Side-chain recognition between a minibinder and a DUF5329 protein

The target was a DUF5329 domain-containing protein from Gammaproteobacteria.

Target sequence: MNREPVLKYAVCLSALLYISSASAELPPAEKEAIDHLLKFVSQTSCKINRNGSFHDGPEAVAHIRKKYDYFKDKILTAEEFIDYSATKSTMSGTYYLVQCGQEEPKKTREWLLEELGEYRAGSK

Starting 68-residue minibinder: QDARELYRRMSEEFLRAYEQLVRDPNPSEAARRRAEDLARAILRVAERGRVGDSEMNAAAIDWLDDQQ

In silico complex, binder last:
Amino acid sequence: MNREPVLKYAVCLSALLYISSASAELPPAEKEAIDHLLKFVSQTSCKINRNGSFHDGPEAVAHIRKKYDYFKDKILTAEEFIDYSATKSTMSGTYYLVQCGQEEPKKTREWLLEELGEYRAGSK
Amino acid sequence: QDARELYRRMSEEFLRAYEQLVRDPNPSEAARRRAEDLARAILRVAERGRVGDSEMNAAAIDWLDDQQ
Repeated sequence: MNREPVLKYAVCLSALLYISSASAELPPAEKEAIDHLLKFVSQTSCKINRNGSFHDGPEAVAHIRKKYDYFKDKILTAEEFIDYSATKSTMSGTYYLVQCGQEEPKKTREWLLEELGEYRAGSK
Repeated sequence: QDARELYRRMSEEFLRAYEQLVRDPNPSEAARRRAEDLARAILRVAERGRVGDSEMNAAAIDWLDDQQ
């Protein structure tokens, strides 16, 4: 009488493990920093200028997420996320600017690098 | 290979359409729609065919989102 091999539990777990990292293996700390920056942009009261057009936080983050998705395999750090996804138009080469109230506009790159530094200092 | 060649041809057409738009101080609505249609088609072919170039895809996203 032949017994069939019963592989009763390994099959269920394999479906969960394969999905996470087909692309670049983004370190958890960098993923958390990127998630923080996305939330920071989504909640800002500042306006983001792309090619002369102003966008609010929700519009800006939606755009950044689209570019992030296409650059994901190149992004291993929060700095690379900023550089690829939130720094300038890939089409025109024009730098994105942020305008907060009456303050002088500055590059989104500098604005996000400042927030990243504060986030990391606070996370210890 | 057909998807990769299609992507390449559409990318070339998109760049030509974009260059015409940026040179024209008063572009027609038809010219704007052509560039939009090409940008959307580039992204569809990249996804379906699993082909493409990250910079060209990002440029297509920039055009569609900037509406300029």

The target's site combined helical residues (His63, Lys66, Lys67, Asp69, Tyr70, Phe71, Lys74), Arg50 on a strand, and loop residues (Asn51, Ser89 to Ser92, Tyr96). The binder faced it mainly with the last of its three helices.

All structures and binding outcomes here were computed predictions, not experimental measurements. Each trial applied swaps to the template, the best design so far. Below, residues are the binder's unless assigned to the target.

1. Gln20Arg + Ser54Pro + Asn57Gly + Ala59Leu. In helix 3, Ser54 had hydrogen-bonded to target Tyr70's backbone, Asn57 had touched that tyrosine, and Ala59 had met target Thr90 and Met91; Gln20 had no steady partner. The set was predicted to diminish binding. Pro54 lost the hydrogen bond but reached target Lys74, Gly57 kept little contact, and Phe14 left target Met91. Leu59 retained alanine's neighbours and may have crowded them.

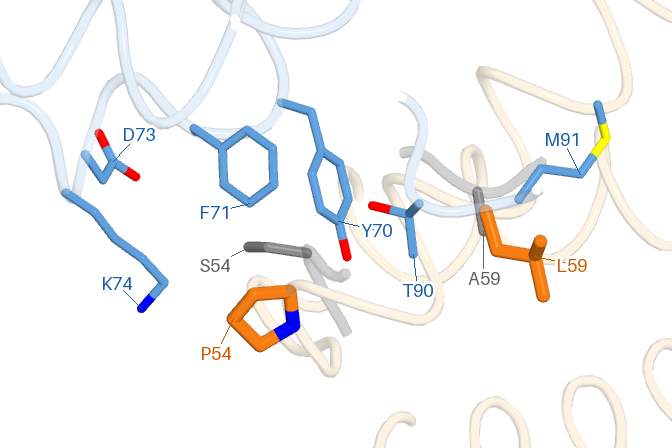
Ser54Pro + Ala59Leu near target Tyr70, Phe71, Thr90 and Met91, with old side chains gray, new ones orange and target residues blue. In every panel, a dashed line is a polar contact in that particular model; the text goes by what most predictions agree on, which may be fewer bonds.

2. Glu47Ile + Ala58Trp. Loop residue Glu47 had grazed target Tyr70, while Ala58 in helix 3 had rested against target Phe71 and Thr90. Predicted binding was greatly diminished. No reliable pose emerged, plausibly because tryptophan could not fit where a methyl group had sat.

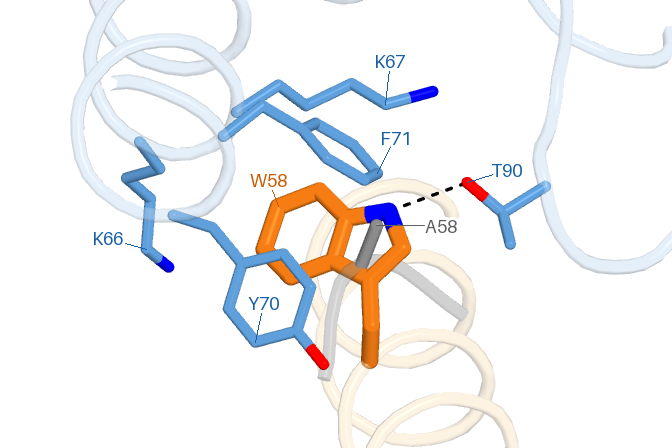
Ala58Trp beside target Tyr70, Phe71 and Thr90.

3. Asp62Gly + Asp65Ala. These helix 3 aspartates had formed salt bridges with target Lys67 and Lys66, respectively, and both had hydrogen-bonded to target His63. Removing them was predicted to diminish binding sharply. The binder could not be placed confidently, probably because this basic patch had lost its acidic partners.

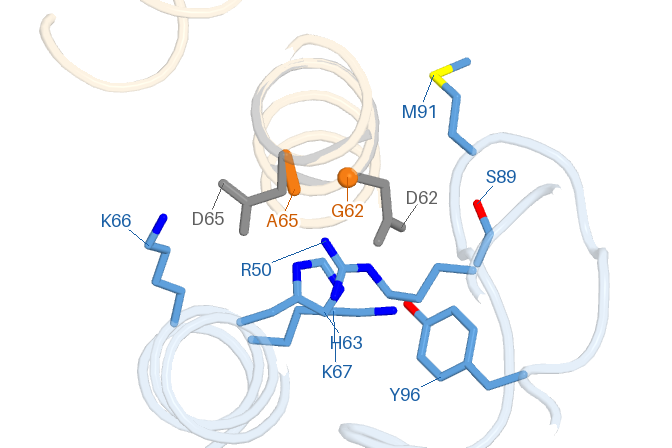
Asp62Gly + Asp65Ala overlaid on the template's pose, with target His63, Lys66 and Lys67.

4. Leu43Phe + Glu47Ser + Ala59Leu + Asp66Tyr. Leu43 in helix 2 and, faintly, Glu47 had touched target Tyr70. Ala59 had met target Thr90 and Met91, and Asp66 had salt-bridged target Arg50. Computed binding diminished steeply, leaving no dependable pose. Losing the charge pair was one possible cause, added bulk another.

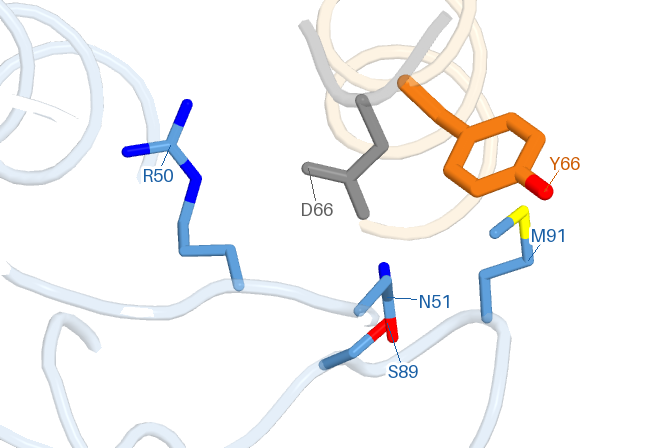
Asp66Tyr near target Arg50 and Asn51.

5. Leu43Ala + Ala58Val + Ala59Asp + Ile61Leu. Leu43 and Ile61 had contacted target Tyr70, and both alanines target Thr90. Together the swaps were predicted to diminish binding severely. The pose was uncertain; a branched valine and a carboxylate may have been poorly suited to close packing against the target.

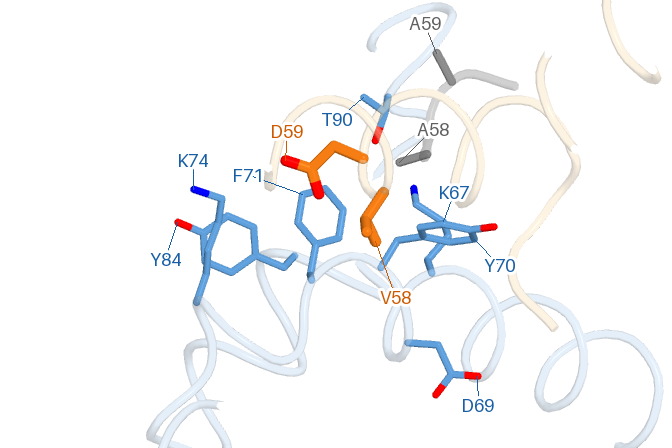
Ala58Val + Ala59Asp overlaid on the template's pose, with target Phe71 and Thr90.

6. Leu43Met + Asn57Val. Both original residues had leaned on target Tyr70. This pair diminished predicted binding. Val57 kept its contact whereas Met43 did not, suggesting that flexible methionine supported the ring less well than leucine.

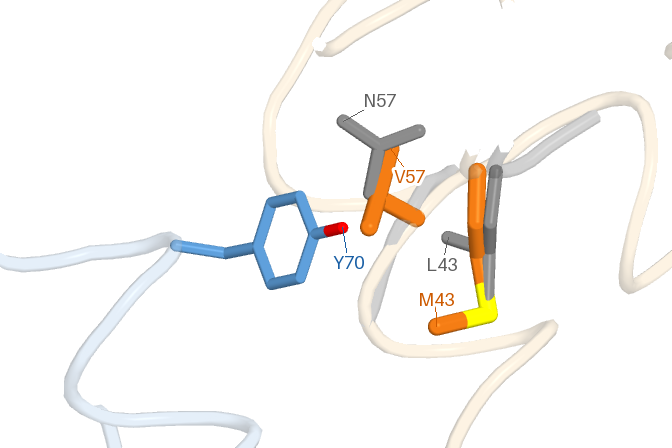
Leu43Met + Asn57Val with target Tyr70.

7. Tyr7Phe + Ile61Val. Ile61 in helix 3 had lain against target Lys66 and Tyr70; Tyr7 in helix 1 had no lasting contact. The pair was predicted to boost binding, and the variant became the template. Val61 kept both partners, Ala58 gained target Lys67, and Phe7 stayed unengaged. The shorter valine perhaps let the helix settle closer.

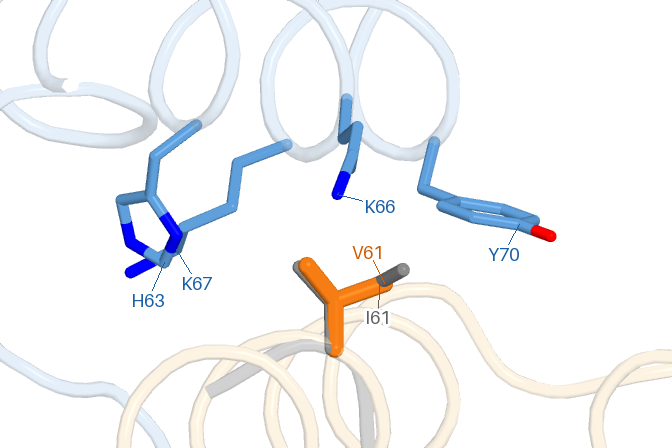
Ile61Val among target His63, Lys66, Lys67 and Tyr70.

8. Ala30Glu + Ser54Pro. Ser54 had engaged target Phe71 and the backbone of target Tyr70, while Ala30 in helix 2 lay off the interface. Predicted binding was boosted, so both swaps were kept. Pro54 gave up the hydrogen bond and touched target Phe71 and Lys74. Proline may have steadied the start of helix 3, although Glu30 could have contributed without direct contact.

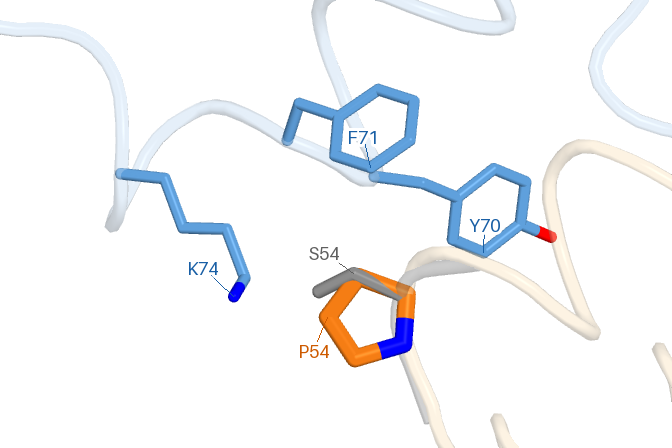
Ser54Pro beside target Tyr70, Phe71 and Lys74.

9. Phe14Tyr + Tyr18Phe + Glu55Asp + Asp66Glu. The helix 1 aromatics had contacted target Met91, Glu55 target Phe71 and Thr90, and Asp66 target Arg50 and Asn51. These conservative swaps were predicted to diminish binding greatly. No trustworthy pose remained, hinting that carboxylate reach or hydroxyl placement mattered even with charge preserved.

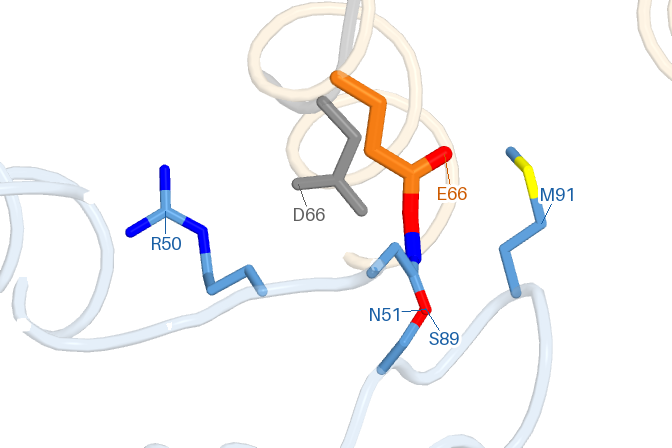
Asp66Glu near target Arg50 and Asn51.

10. Ala3Arg + Leu6Gln + Asn57Gly + Trp63Phe. Asn57 had rested on target Tyr70 and Trp63 had skimmed target Met91; Ala3 and Leu6 had no steady partners. The combination boosted predicted binding and was carried forward. Phe63 packed against target Met91, perhaps because its smaller ring fitted that nonpolar side chain better. Gly57 hardly reached the tyrosine, Pro54 left target Lys74, and Asp62 lost its hydrogen bond to target Met91's backbone.

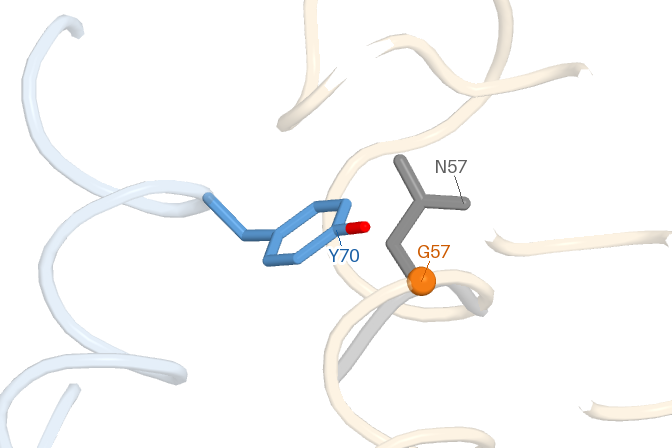
Asn57Gly with target Tyr70.

11. Arg16Ser + Ala17Gly + Glu55Arg + Ala58Val. Glu55 had salt-bridged target Lys74 and, like Ala58, touched target Phe71; the helix 1 pair had no regular contacts. Binding was predicted to diminish drastically. Without a reliable pose, repulsion between Arg55 and the lysine and crowding by Val58 remained conjectures.

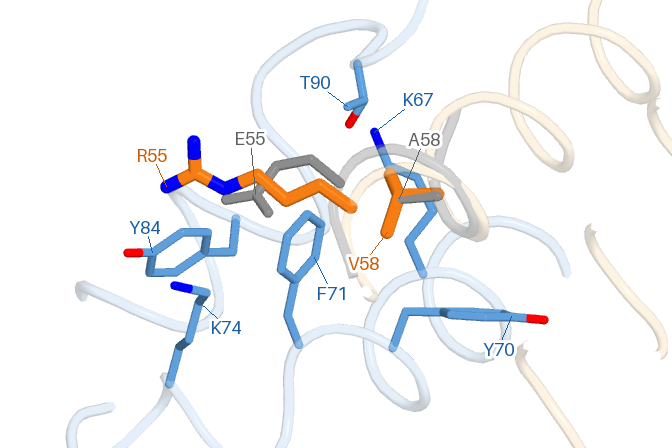
Glu55Arg + Ala58Val overlaid on the template's pose, with target Phe71, Lys74 and Thr90.

12. Leu15Tyr + Tyr18Trp + Leu43His + Ala46Leu. Tyr18 and, marginally, Leu15 had met target Met91, while Leu43 and Ala46 had bordered target Tyr70. Modelled binding was greatly diminished. Yet His43 hydrogen-bonded to that tyrosine, and Trp18 and Leu46 kept their partners. Tyr15 found none, and Ala59 lost target Thr90. These contacts did not explain so large a drop.

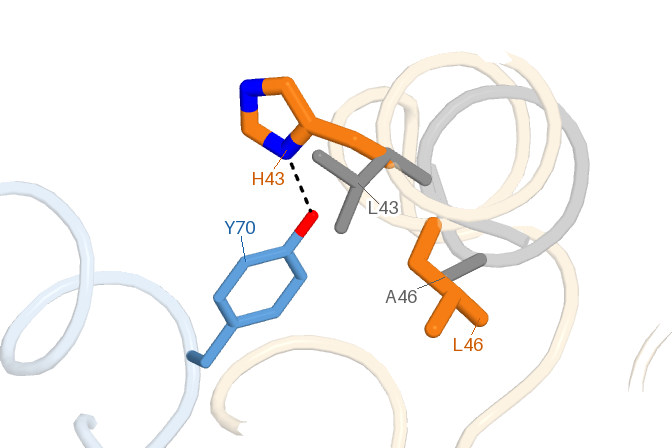
Leu43His + Ala46Leu with target Tyr70.

13. Glu29Pro + Ala41Leu. Neither helix 2 residue had consistently touched the target. The swaps were predicted to diminish binding. Their replacements also stayed clear, while Pro54 regained target Lys74, so the cost may have arisen within the binder's fold.

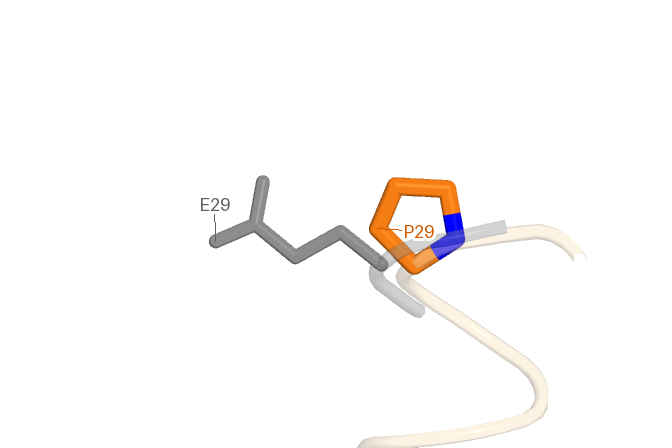
Glu29Pro, with no target residue near enough to draw.

14. Phe14Tyr + Leu15Phe + Arg48Pro + Ala58Asn. Phe14 and, lightly, Leu15 had touched target Met91; loop residue Arg48 had brushed target Asp69 and Tyr70; Ala58 had met target Phe71 and Thr90. Predicted binding diminished sharply, with no convincing pose. Enlarging Ala58 was again a suspect, as was Phe14Tyr, shared with trial 9.

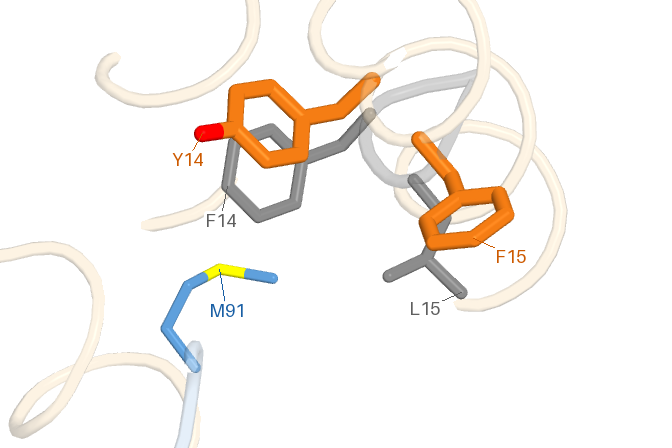
Phe14Tyr + Leu15Phe overlaid on the template's pose, with target Met91.

15. Arg48Lys + Asp65Gln. Arg48 had grazed target Asp69 and Tyr70, and Asp65 had bonded with target His63 and Lys66. This pair was predicted to diminish binding heavily. The binder shifted, neither new residue held a contact, and Asp66 lost its salt bridge to target Arg50. The Asp65 charge had probably helped position the helix.

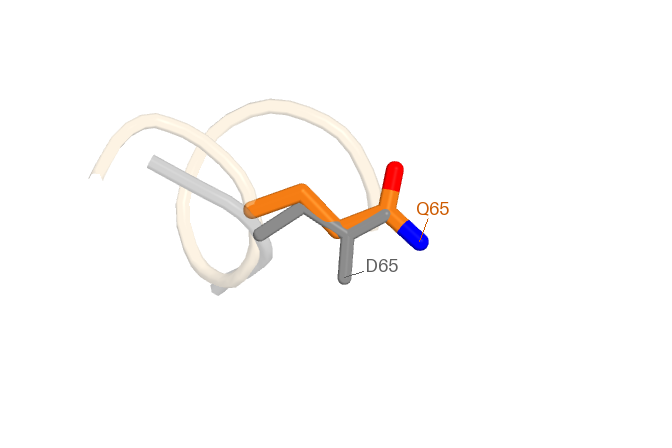
Asp65Gln with the template overlaid on the new pose and no target residue within drawing range.

16. Met10Leu + Val51Arg. Met10 in helix 1 and Val51 in a loop had lacked stable target contacts. The variant showed diminished predicted binding. Neither replacement engaged the target, so the contacts offered no explanation.

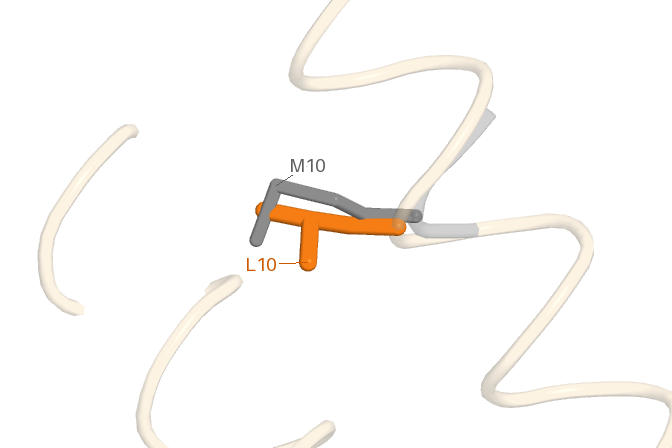
Met10Leu, with no target residue close enough to show.

17. Asp62His + Asp66Gln. Asp62 had bonded with target His63, Lys67, Tyr96 and the Thr90 backbone, and Asp66 with target Arg50 and Asn51. Replacing both was predicted to diminish binding greatly. No credible pose formed, suggesting that hydrogen-bonding ability could not substitute for compact, negatively charged groups.

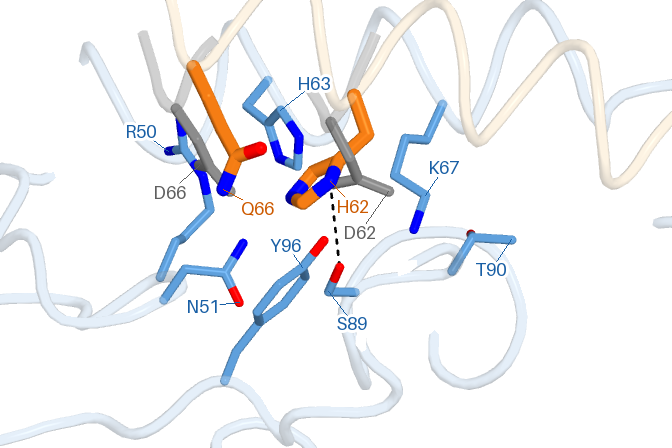
Asp62His + Asp66Gln among target Arg50, Asn51, His63, Lys67 and Tyr96.

The best design came from trial 10 and was predicted to bind far better than the start. It carried Ala3Arg + Leu6Gln + Tyr7Phe + Ala30Glu + Ser54Pro + Asn57Gly + Ile61Val + Trp63Phe.

Final sequence: QDRREQFRRMSEEFLRAYEQLVRDPNPSEEARRRAEDLARAILRVAERGRVGDPEMGAAAVDFLDDQQ

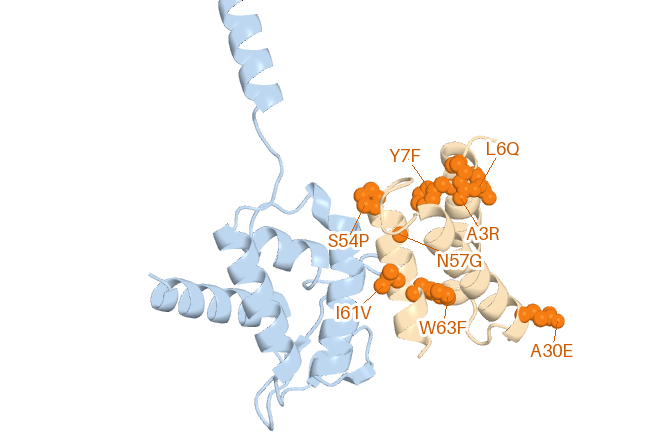
The final complex, with the target pale blue, the binder pale orange and side chains differing from the start as orange spheres.

The predictions favored a helix that presented three aspartates to the target's basic patch: Asp62 to target His63 and Lys67, Asp65 to target His63 and Lys66, and Asp66 to target Arg50. Beside them, they favored small side chains, with Ala58 and Ala59 against target Thr90 and Val61 against target Lys66, Lys67 and Tyr70.

Around that core, the preferred design was largely nonpolar. Phe14, Tyr18 and Phe63 gathered around target Met91, Leu43 and Ala46 supported target Tyr70, and Pro54 met target Phe71, with Glu55 adding a salt bridge to target Lys74.

The predictions disfavored variants that replaced the aspartates, enlarged Ala58 or Ala59, or exchanged Leu43 or Glu55, and even swaps outside the interface could carry a cost. Because every trial combined swaps, each single-position preference remained an inference.